Substitutions in a nanobody directed at a DUF2513 domain-containing protein

The surface covered by the binder, on a DUF2513 domain-containing protein from Alphaproteobacteria, comprised a helical face bearing acidic and amide side chains, a loop with a phenylalanine and an aspartate, and a turn with two consecutive prolines. The binder was a 119-residue nanobody (VHH). All structures and all effects on binding were computed with a model, and none was measured.

Target sequence: MADPENIARFKDMAGRLLGALYATHPESQFADASLIFGDDEPSGADQNLFDDTVGYLVENGYLTAIPPQDIRLNDRSFDVLQKPNPITPQESIGSSLATWAADTTSEIGRGVAAQAAGAALSLLYSVIKSGS

Starting nanobody sequence: QVQLVESGGGLVQAGGSLRLSCTASGRTSDIFFMAWFRQAPGKEREFLATVWWRIGLTYYMDSVKGRFTISRDKGKNTVYLQMDSLKPEDTAVYYCTAGLRGEGRPFYWGQGTQVTVSS

Predicted complex (target, then binder):
Amino acid sequence: MADPENIARFKDMAGRLLGALYATHPESQFADASLIFGDDEPSGADQNLFDDTVGYLVENGYLTAIPPQDIRLNDRSFDVLQKPNPITPQESIGSSLATWAADTTSEIGRGVAAQAAGAALSLLYSVIKSGS
Amino acid sequence: QVQLVESGGGLVQAGGSLRLSCTASGRTSDIFFMAWFRQAPGKEREFLATVWWRIGLTYYMDSVKGRFTISRDKGKNTVYLQMDSLKPEDTAVYYCTAGLRGEGRPFYWGQGTQVTVSS
């Protein structure tokens, strides 16, 4: 069953964000939407989704916030993202997301890697819930 | 462009309280975060507290956590710093700063307001 539009958009945004952060880990990054959109101006809806996605990931133990406005993967997220991609086992999930995030031109919620991002988030949630 | 005006500084006895305000004007719809820093004589400017503007997340330097509280009023484009249990080592010039979406660094800064805590 396909995800509802709001979940597909969240998973797409989260995948882009995790990929971008993996690509520069352990360097912290300014938590501005330009991390995803570069020089392009996001729509208001996409800007709000970015903010909400960052907030969700920080509050639920996927990212570390580094004041005043930086973010970075935490250890658990980094460990999960290093696991083999089940579709291309020679790559990590994080490497696949980093490549996709860097190359994609699709609109938020219409990217192919929404599925891969969903898998990464499910693995992260599983680790946080069971290992707490 | 954003202009920041601080107020509320002054002289206070140790153990006392003070509330700083900083009001933003100009391109306020683009504010991404606002924060407080301070600089004591002969020291580097240090981060104190930040609030992420839309989502309301707050973070504090460990040395002021529990004593200082940052808050915002989005309708007035104003950030506050409530400072309780003040100590002489809190004496410094306090600066308000703001970042705008899409501009990255550097941030916008106010002129600063002096806080002096006496024994």
């Amino acid at each position: 069953m396909a995800d509802p539009e709001n979940i597909a958009r969240f998973k797409d945004m989260a995948g882009r964000l995790l990929g971008a952060l993996y690509a520069t880990h352990p360097e912290s990054q300014f938590a501005d939407a330009s991390l995803i959109f570069g020089d392009d101006e996001p729509s208001g809806a996409d800007q709000n989704l970015f903010d909400d996605t960052v907030g969700y990931l920080v509050e639920n133990g996927y990212l570390t916030a580094i004041p005043p406005q930086d973010i970075r993967l935490n250890d658990r997220s980094f460990d999960v993202l290093q696991k083999p991609n089940p579709i291309t086992p020679q790559e990590s999930i994080g490497s696949s997301l980093a490549t996709w995030a860097a190359d994609t031109t699709s609109e938020i919620g219409r990217g192919v890697a929404a599925q891969a991002a969903g898998a990464a988030l499910s693995l992260l949630y599983s680790v946080i819930k069971s290992g707490s | 462009q954003v202009q920041l005006v601080e107020s509320g500084g002054g002289l206070v006895q140790a153990g006392g309280s003070l509330r700083l305000s900083c009001t933003a004007s100009g391109r306020t719809s683009d504010i991404f975060f606002m924060a407080w820093f301070r600089q004591a004589p002969g020291k580097e400017r240090e981060f104190l507290a930040t609030v992420w503007w839309r989502i309301g997340l707050t973070y504090y330097m460990d040395s002021v956590k529990g004593r200082f509280t940052i808050s915002r009023d989005k309708g007035k484009n104003t950030v506050y710093l409530q400072m309780d249990s003040l100590k002489p080592e809190d004496t410094a010039v306090y600066y308000c700063t703001a970042g705008l979406r899409g501009e990255g660094r550097p941030f916008y800064w106010g002129q600063g307001t002096q806080v002096t805590v006496s024994s």

Residues were numbered sequentially along each chain, not by an antibody scheme. In the starting model, binder F32, F33, F47, T50, W52, Y59 and F107 lay against the target's F30 loop and proline turn. Binder R54, R101 and R105 formed salt bridges with target D52, D51 and D70, respectively, while binder I55 and L57 rested on the helix. Each variant was made from the running best and compared with it.

Variant 1. W52T, in CDR2, was expected to weaken binding greatly. The binder's tryptophan had rested against target V54 and Q69 and formed hydrogen bonds with Q69 and the backbone of P68. With threonine, the complex could not be modelled reliably. An indole combines a broad nonpolar face with a hydrogen-bond donor, and threonine was probably too short to replace either. The starting design remained the running best.

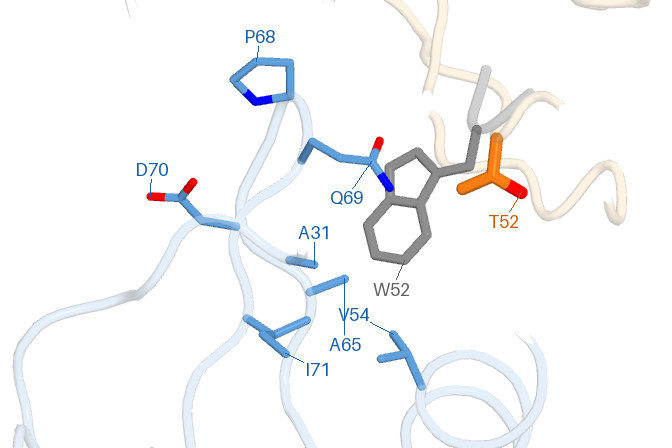
W52T near target V54, P68 and Q69, with the old side chain in gray, the new one in orange and target residues in blue. Each close-up shows one of several predicted models, with close polar atoms joined by dashes; some don't hold up in repeat predictions, and the text doesn't count them.

Variant 2. The binder with I55T and Y59L, both in CDR2, was predicted to outbind the running best. Binder I55 had leaned on target D51, whereas threonine only grazed D51, D52 and G55. Leucine at binder position 59 preserved the tyrosine's contacts with target A65 and P67. Elsewhere, binder W52 gained contact with target A65 and binder L57 with target V58, while binder R54 lost a hydrogen bond to the backbone of target N48. Removing a nonpolar group from beside an aspartate may have helped, as may the closer seating of CDR2, but neither substitution was tested alone. Both were carried forward.

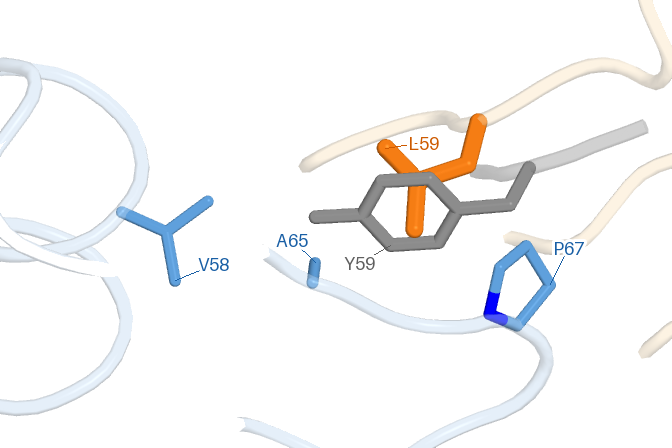
Y59L beside target V58, A65 and P67.

Variant 3. Due to R101T, in CDR3, the modelled interaction was undermined. Threonine retained the arginine's contact with target Q47 but not its salt bridge with target D51. Loss of a long cationic side chain facing the acidic helix was the likely cause, and R101 was kept.

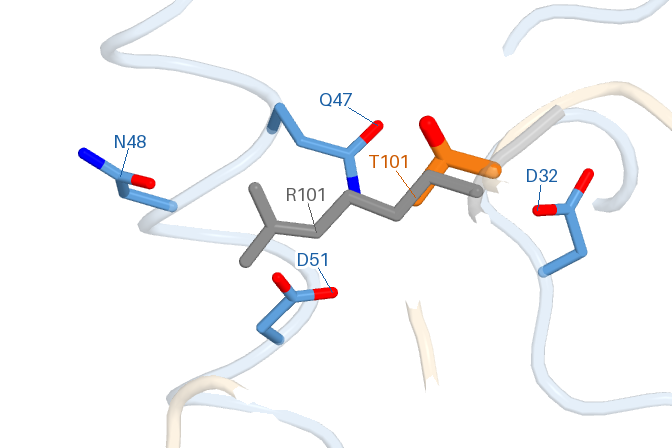
R101T with target Q47, N48 and D51.

Variant 4. With the running best as the baseline, R54K in CDR2 lowered predicted affinity for the target. The arginine had lain along target N48, D51 and D52, hydrogen-bonding to N48 and pairing with D52. Lysine kept the salt bridge and the D51 contact but lost the rest. Positive charge alone thus seemed insufficient, perhaps because the flat guanidinium group covers more of the helix than an amine can. The substitution was not retained.

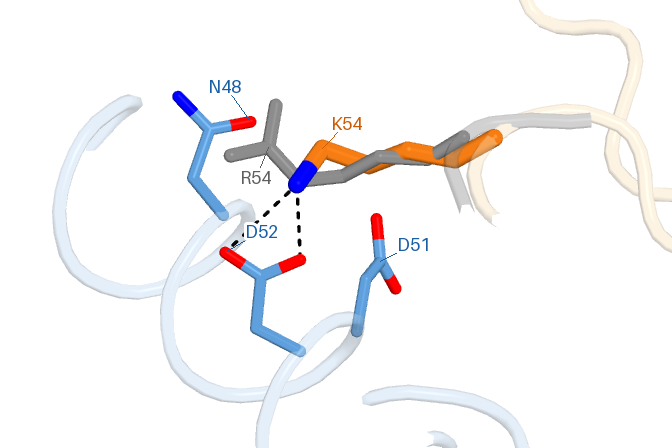
R54K with target N48, D51 and D52.

Variant 5. When L57V in CDR2 and R105L in CDR3 were applied together, computed binding went down sharply. Valine still met target E59 but no longer reached V58. Binder R105 had lain against target F30 and formed a salt bridge with D70, whereas leucine made no persistent contact. Binder F107 gained target Q69, but binder F32 lost target D32, binder F33 lost target F30, and binder T50 lost its hydrogen bond to the target P68 backbone. This suggested a wider loosening around the target loops, which could not be assigned to either substitution. Both were discarded.

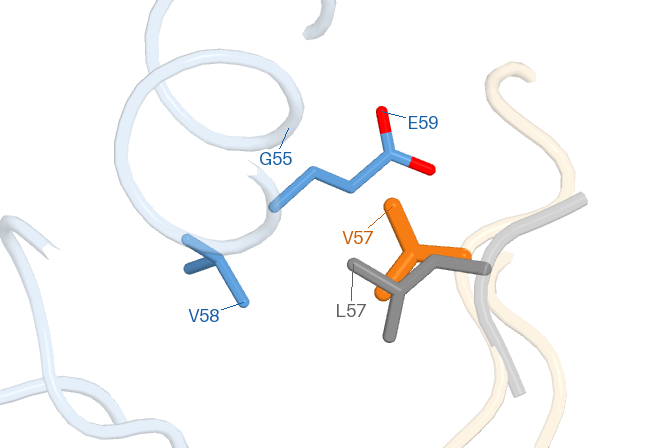
L57V with target G55, V58 and E59.

Variant 6. G104V, in CDR3, was expected to weaken binding. Glycine had only brushed target F30, and valine made fuller contact with it, so the contacts did not explain the result. One possibility was that the loop needed a backbone conformation accessible to glycine but unfavorable for a β-branched residue. G104 was kept.

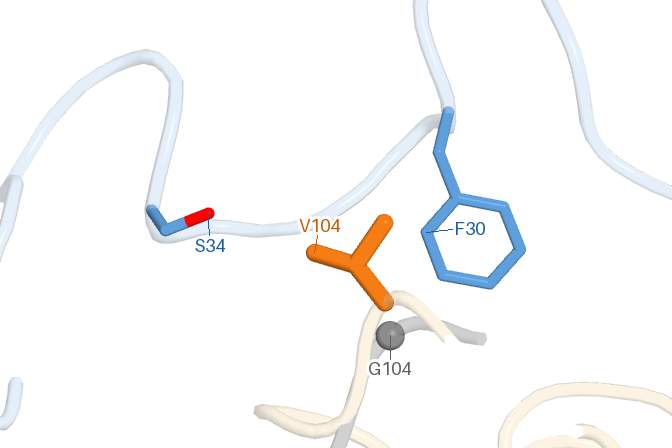
G104V near target F30 and S34.

Variant 7. The binder with A35L in CDR1 and R54Q in CDR2 was predicted to underperform the running best by a wide margin. Binder A35 had been in marginal contact with target P68, and binder R54 had engaged target N48, D51 and D52. The variant gave no dependable binding geometry. Leucine may have crowded the site beside the proline, and glutamine could not form the salt bridge, but their effects were not separable. Neither was retained.

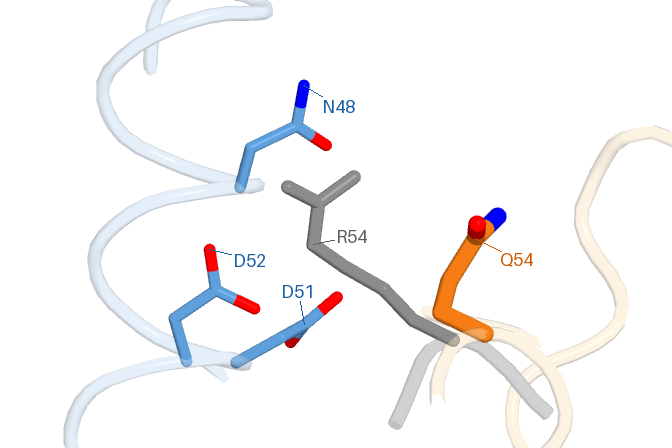
R54Q near target N48, D51 and D52, with the variant superposed on the earlier design's pose.

Variant 8. Due to L57I, in CDR2, the predicted interaction was reinforced. Leucine had contacted target V58 and E59, while isoleucine contacted G55 and E59. A glycine leaves a shallow hollow on a helix, and isoleucine, which branches nearer the backbone, may have fitted it better without giving up nonpolar bulk. This variant became the running best.

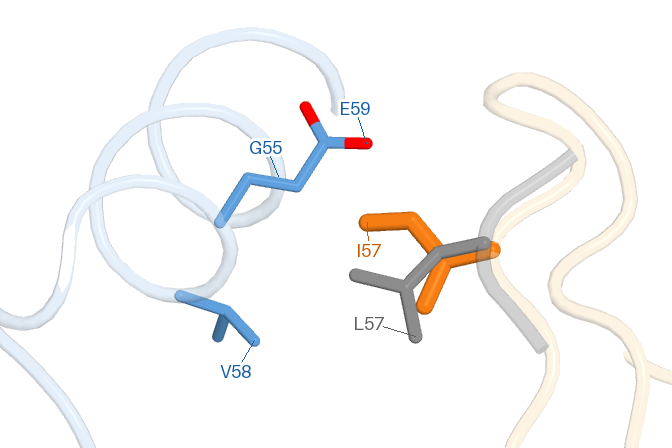
L57I with target G55, V58 and E59.

Variant 9. Relative to the running best, R54T in CDR2 greatly lowered predicted affinity. Threonine formed a hydrogen bond with target D51 but lost the contacts with N48 and D52, including the salt bridge. The penalty exceeded that for lysine in variant 4, consistent with a need for charge and reach as well as the guanidinium shape. R54 was kept.

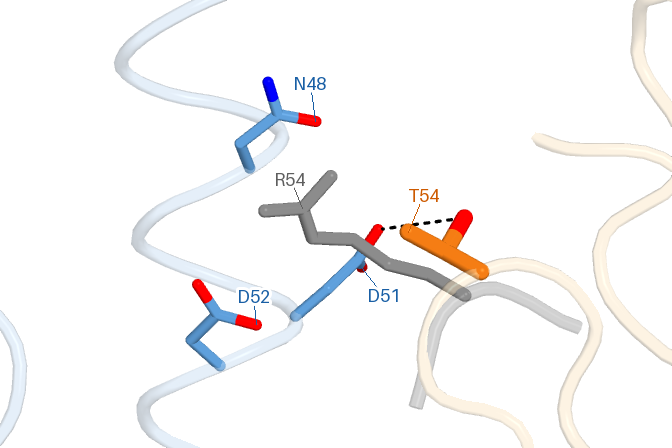
R54T with target N48, D51 and D52.

Variant 10. When R105S was applied to CDR3, modelled binding went down. Serine held no lasting contact with the target, giving up both F30 and the D70 salt bridge. As in variant 5, binder F107 gained target Q69, binder F32 lost target D32 and binder F33 lost target F30. Binder W52 also lost its hydrogen bond to target Q69. The recurring changes suggested that R105 helped to position the binder's aromatic residues against the target loops, and the arginine stayed.

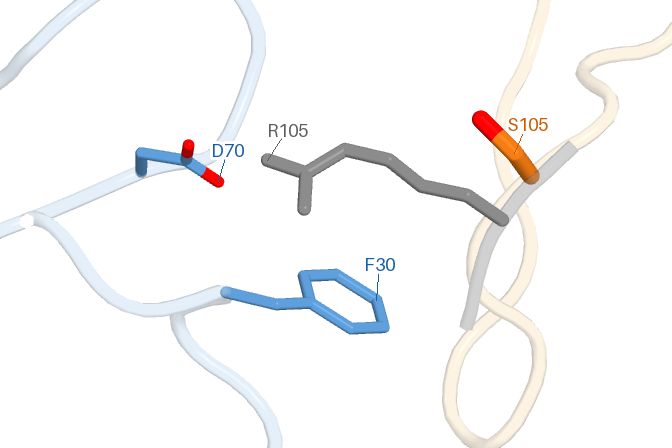
R105S with target F30 and D70.

Variant 11. T55H, in CDR2, was expected to weaken binding. Threonine had lightly touched target D51 and D52. Histidine settled against target G55, and the neighboring binder R54 lost its close packing with target D52. The larger ring may have disturbed that arginine, a cost the new contact apparently did not repay. T55 was kept.

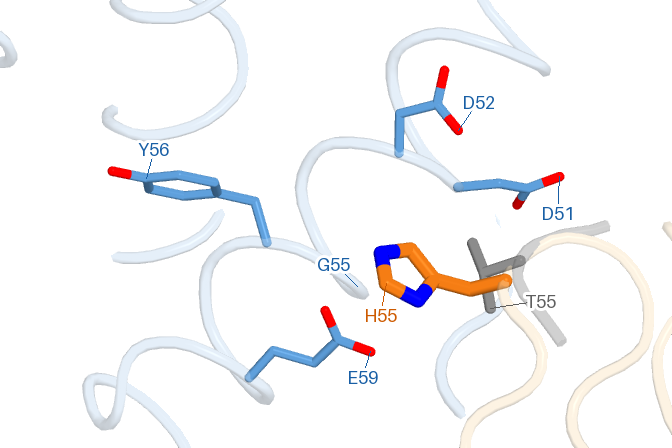
T55H with target D51, D52, G55 and E59.

Variant 12. The binder with R54N in CDR2 and R101Y in CDR3 was predicted to fall far short of the running best. Asparagine only skimmed target D51. Tyrosine contacted target D32 and Q47 and hydrogen-bonded to Q47. Binder T55 moved against target D51, while binder W52 lost target A65. The salt bridges to target D51 and D52 were both gone, and the neutral contacts seemed not to compensate, although each substitution's share was unknown. Both were discarded.

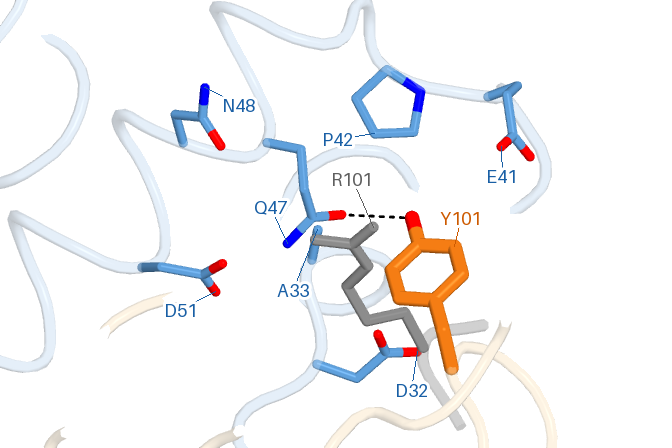
R101Y with target D32, Q47, N48 and D51.

Variant 13. With F32W, in CDR1, the predicted interaction was essentially undisturbed. Phenylalanine had contacted target F30, A31, D32 and Q69. Tryptophan exchanged D32 for D51, kept the others and added a hydrogen bond to the A31 backbone. The site appeared to accommodate the larger ring without benefiting from it, and the running best was unchanged.

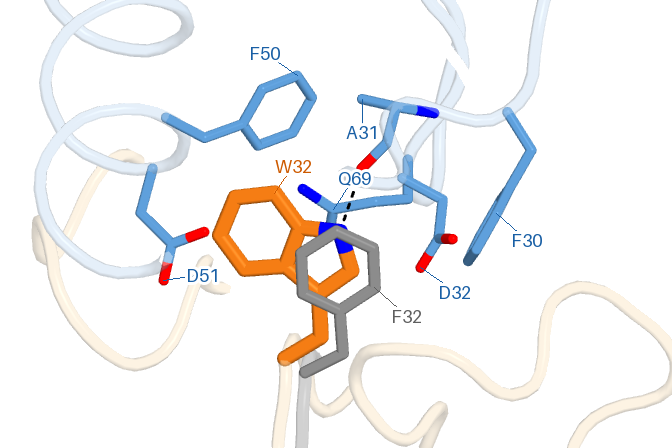
F32W with target F30, A31, D32, D51 and Q69.

Variant 14. Against the same baseline, F32L in CDR1 raised predicted affinity for the target. Leucine kept target F30, D32 and Q69 but not A31, and binder R54 lost its hydrogen bond to target N48. These losses did not account for the improvement. The smaller, more flexible side chain may simply have fitted more easily than either aromatic ring. F32L was carried forward.

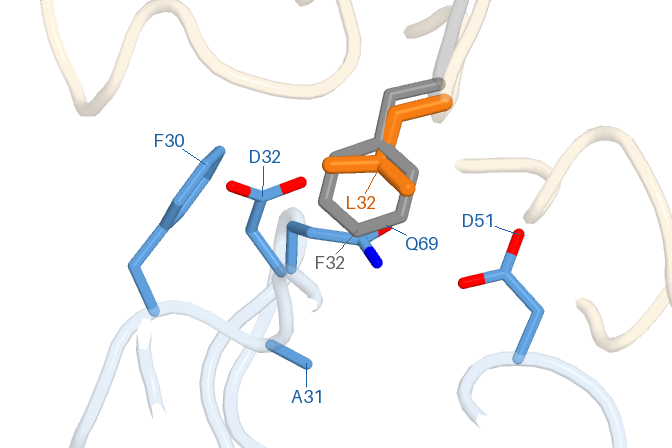
F32L with target F30, A31, D32 and Q69.

Variant 15. When I57P was applied to CDR2, computed binding went down. Proline failed to sustain the isoleucine's contacts with target G55 and E59. Binder W52 gained target I71, but binder L32 lost target Q69. Proline probably projected too little to reach the helix, and its constrained backbone may have altered the loop. I57 was kept.

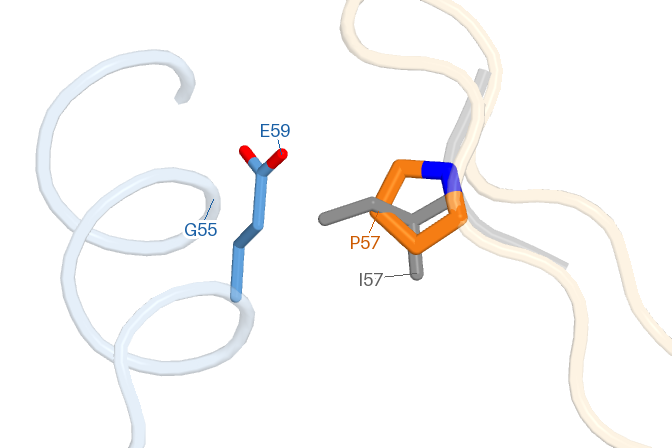
I57P with target G55 and E59.

Variant 16. L59Y in CDR2 and G102F in CDR3 were together expected to leave binding about as it was. Tyrosine contacted target A65 and P67, as leucine had. Phenylalanine preserved the glycine's backbone hydrogen bond to target D32 and spread over target A33, S34, F37 and the stretch from D39 to P42, while binder F107 lost target P68. The added surface was partly acidic and may have suited a phenyl ring poorly, or the two substitutions may have offset each other. Neither was adopted.

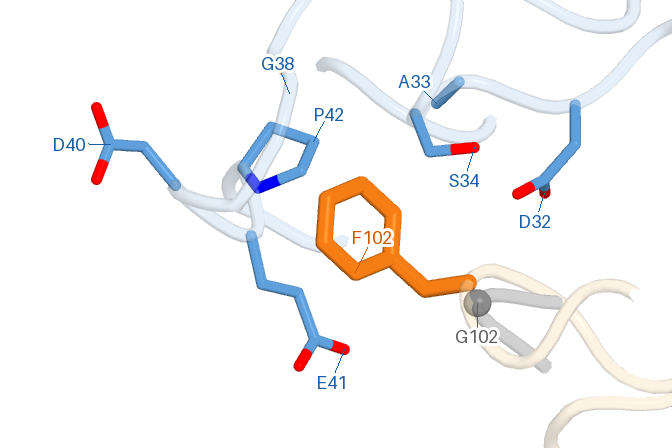
G102F with target D32, A33, S34, D40, E41 and P42.

The best design overall was variant 14, carrying F32L, I55T, L57I and Y59L. It was predicted to bind far better than the starting nanobody, and its interface was modelled with confidence.

Final nanobody sequence: QVQLVESGGGLVQAGGSLRLSCTASGRTSDILFMAWFRQAPGKEREFLATVWWRTGITLYMDSVKGRFTISRDKGKNTVYLQMDSLKPEDTAVYYCTAGLRGEGRPFYWGQGTQVTVSS

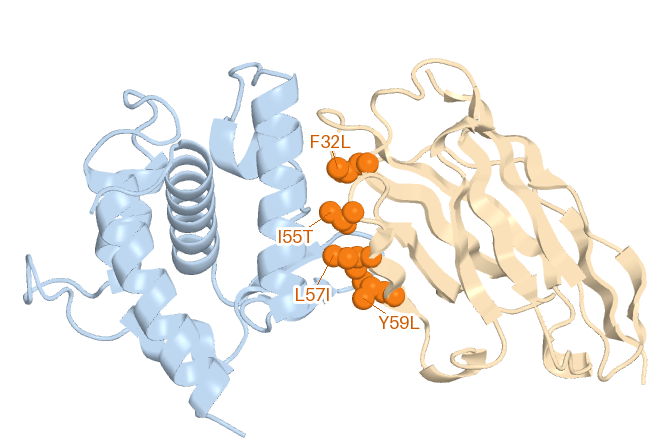
The final complex, with the target in pale blue, the binder in pale orange and the side chains that differ from the start as orange spheres.

The predictions favored a binder that met the target's aspartates with arginines: R54 at target D52, R101 at target D51 and R105 between target D70 and F30. Every variant replacing one of them fared worse, even with lysine at position 54. They also favored tryptophan over threonine at binder position 52, where it bridged the helix and the proline turn and hydrogen-bonded to target P68 and Q69. Binder F33, F47, T50 and F107 completed the contacts around target P68, although they were never varied.

Improvements came with modest changes around this core. The predictions favored medium-sized aliphatic residues at binder position 32, against target F30 and Q69, and position 57, where isoleucine covered target G55. Threonine at 55 and leucine at 59 were favored as a pair. They disfavored histidine at 55, proline at 57 and valine in place of G104, and gave no reason to add bulk merely to enlarge the contact surface.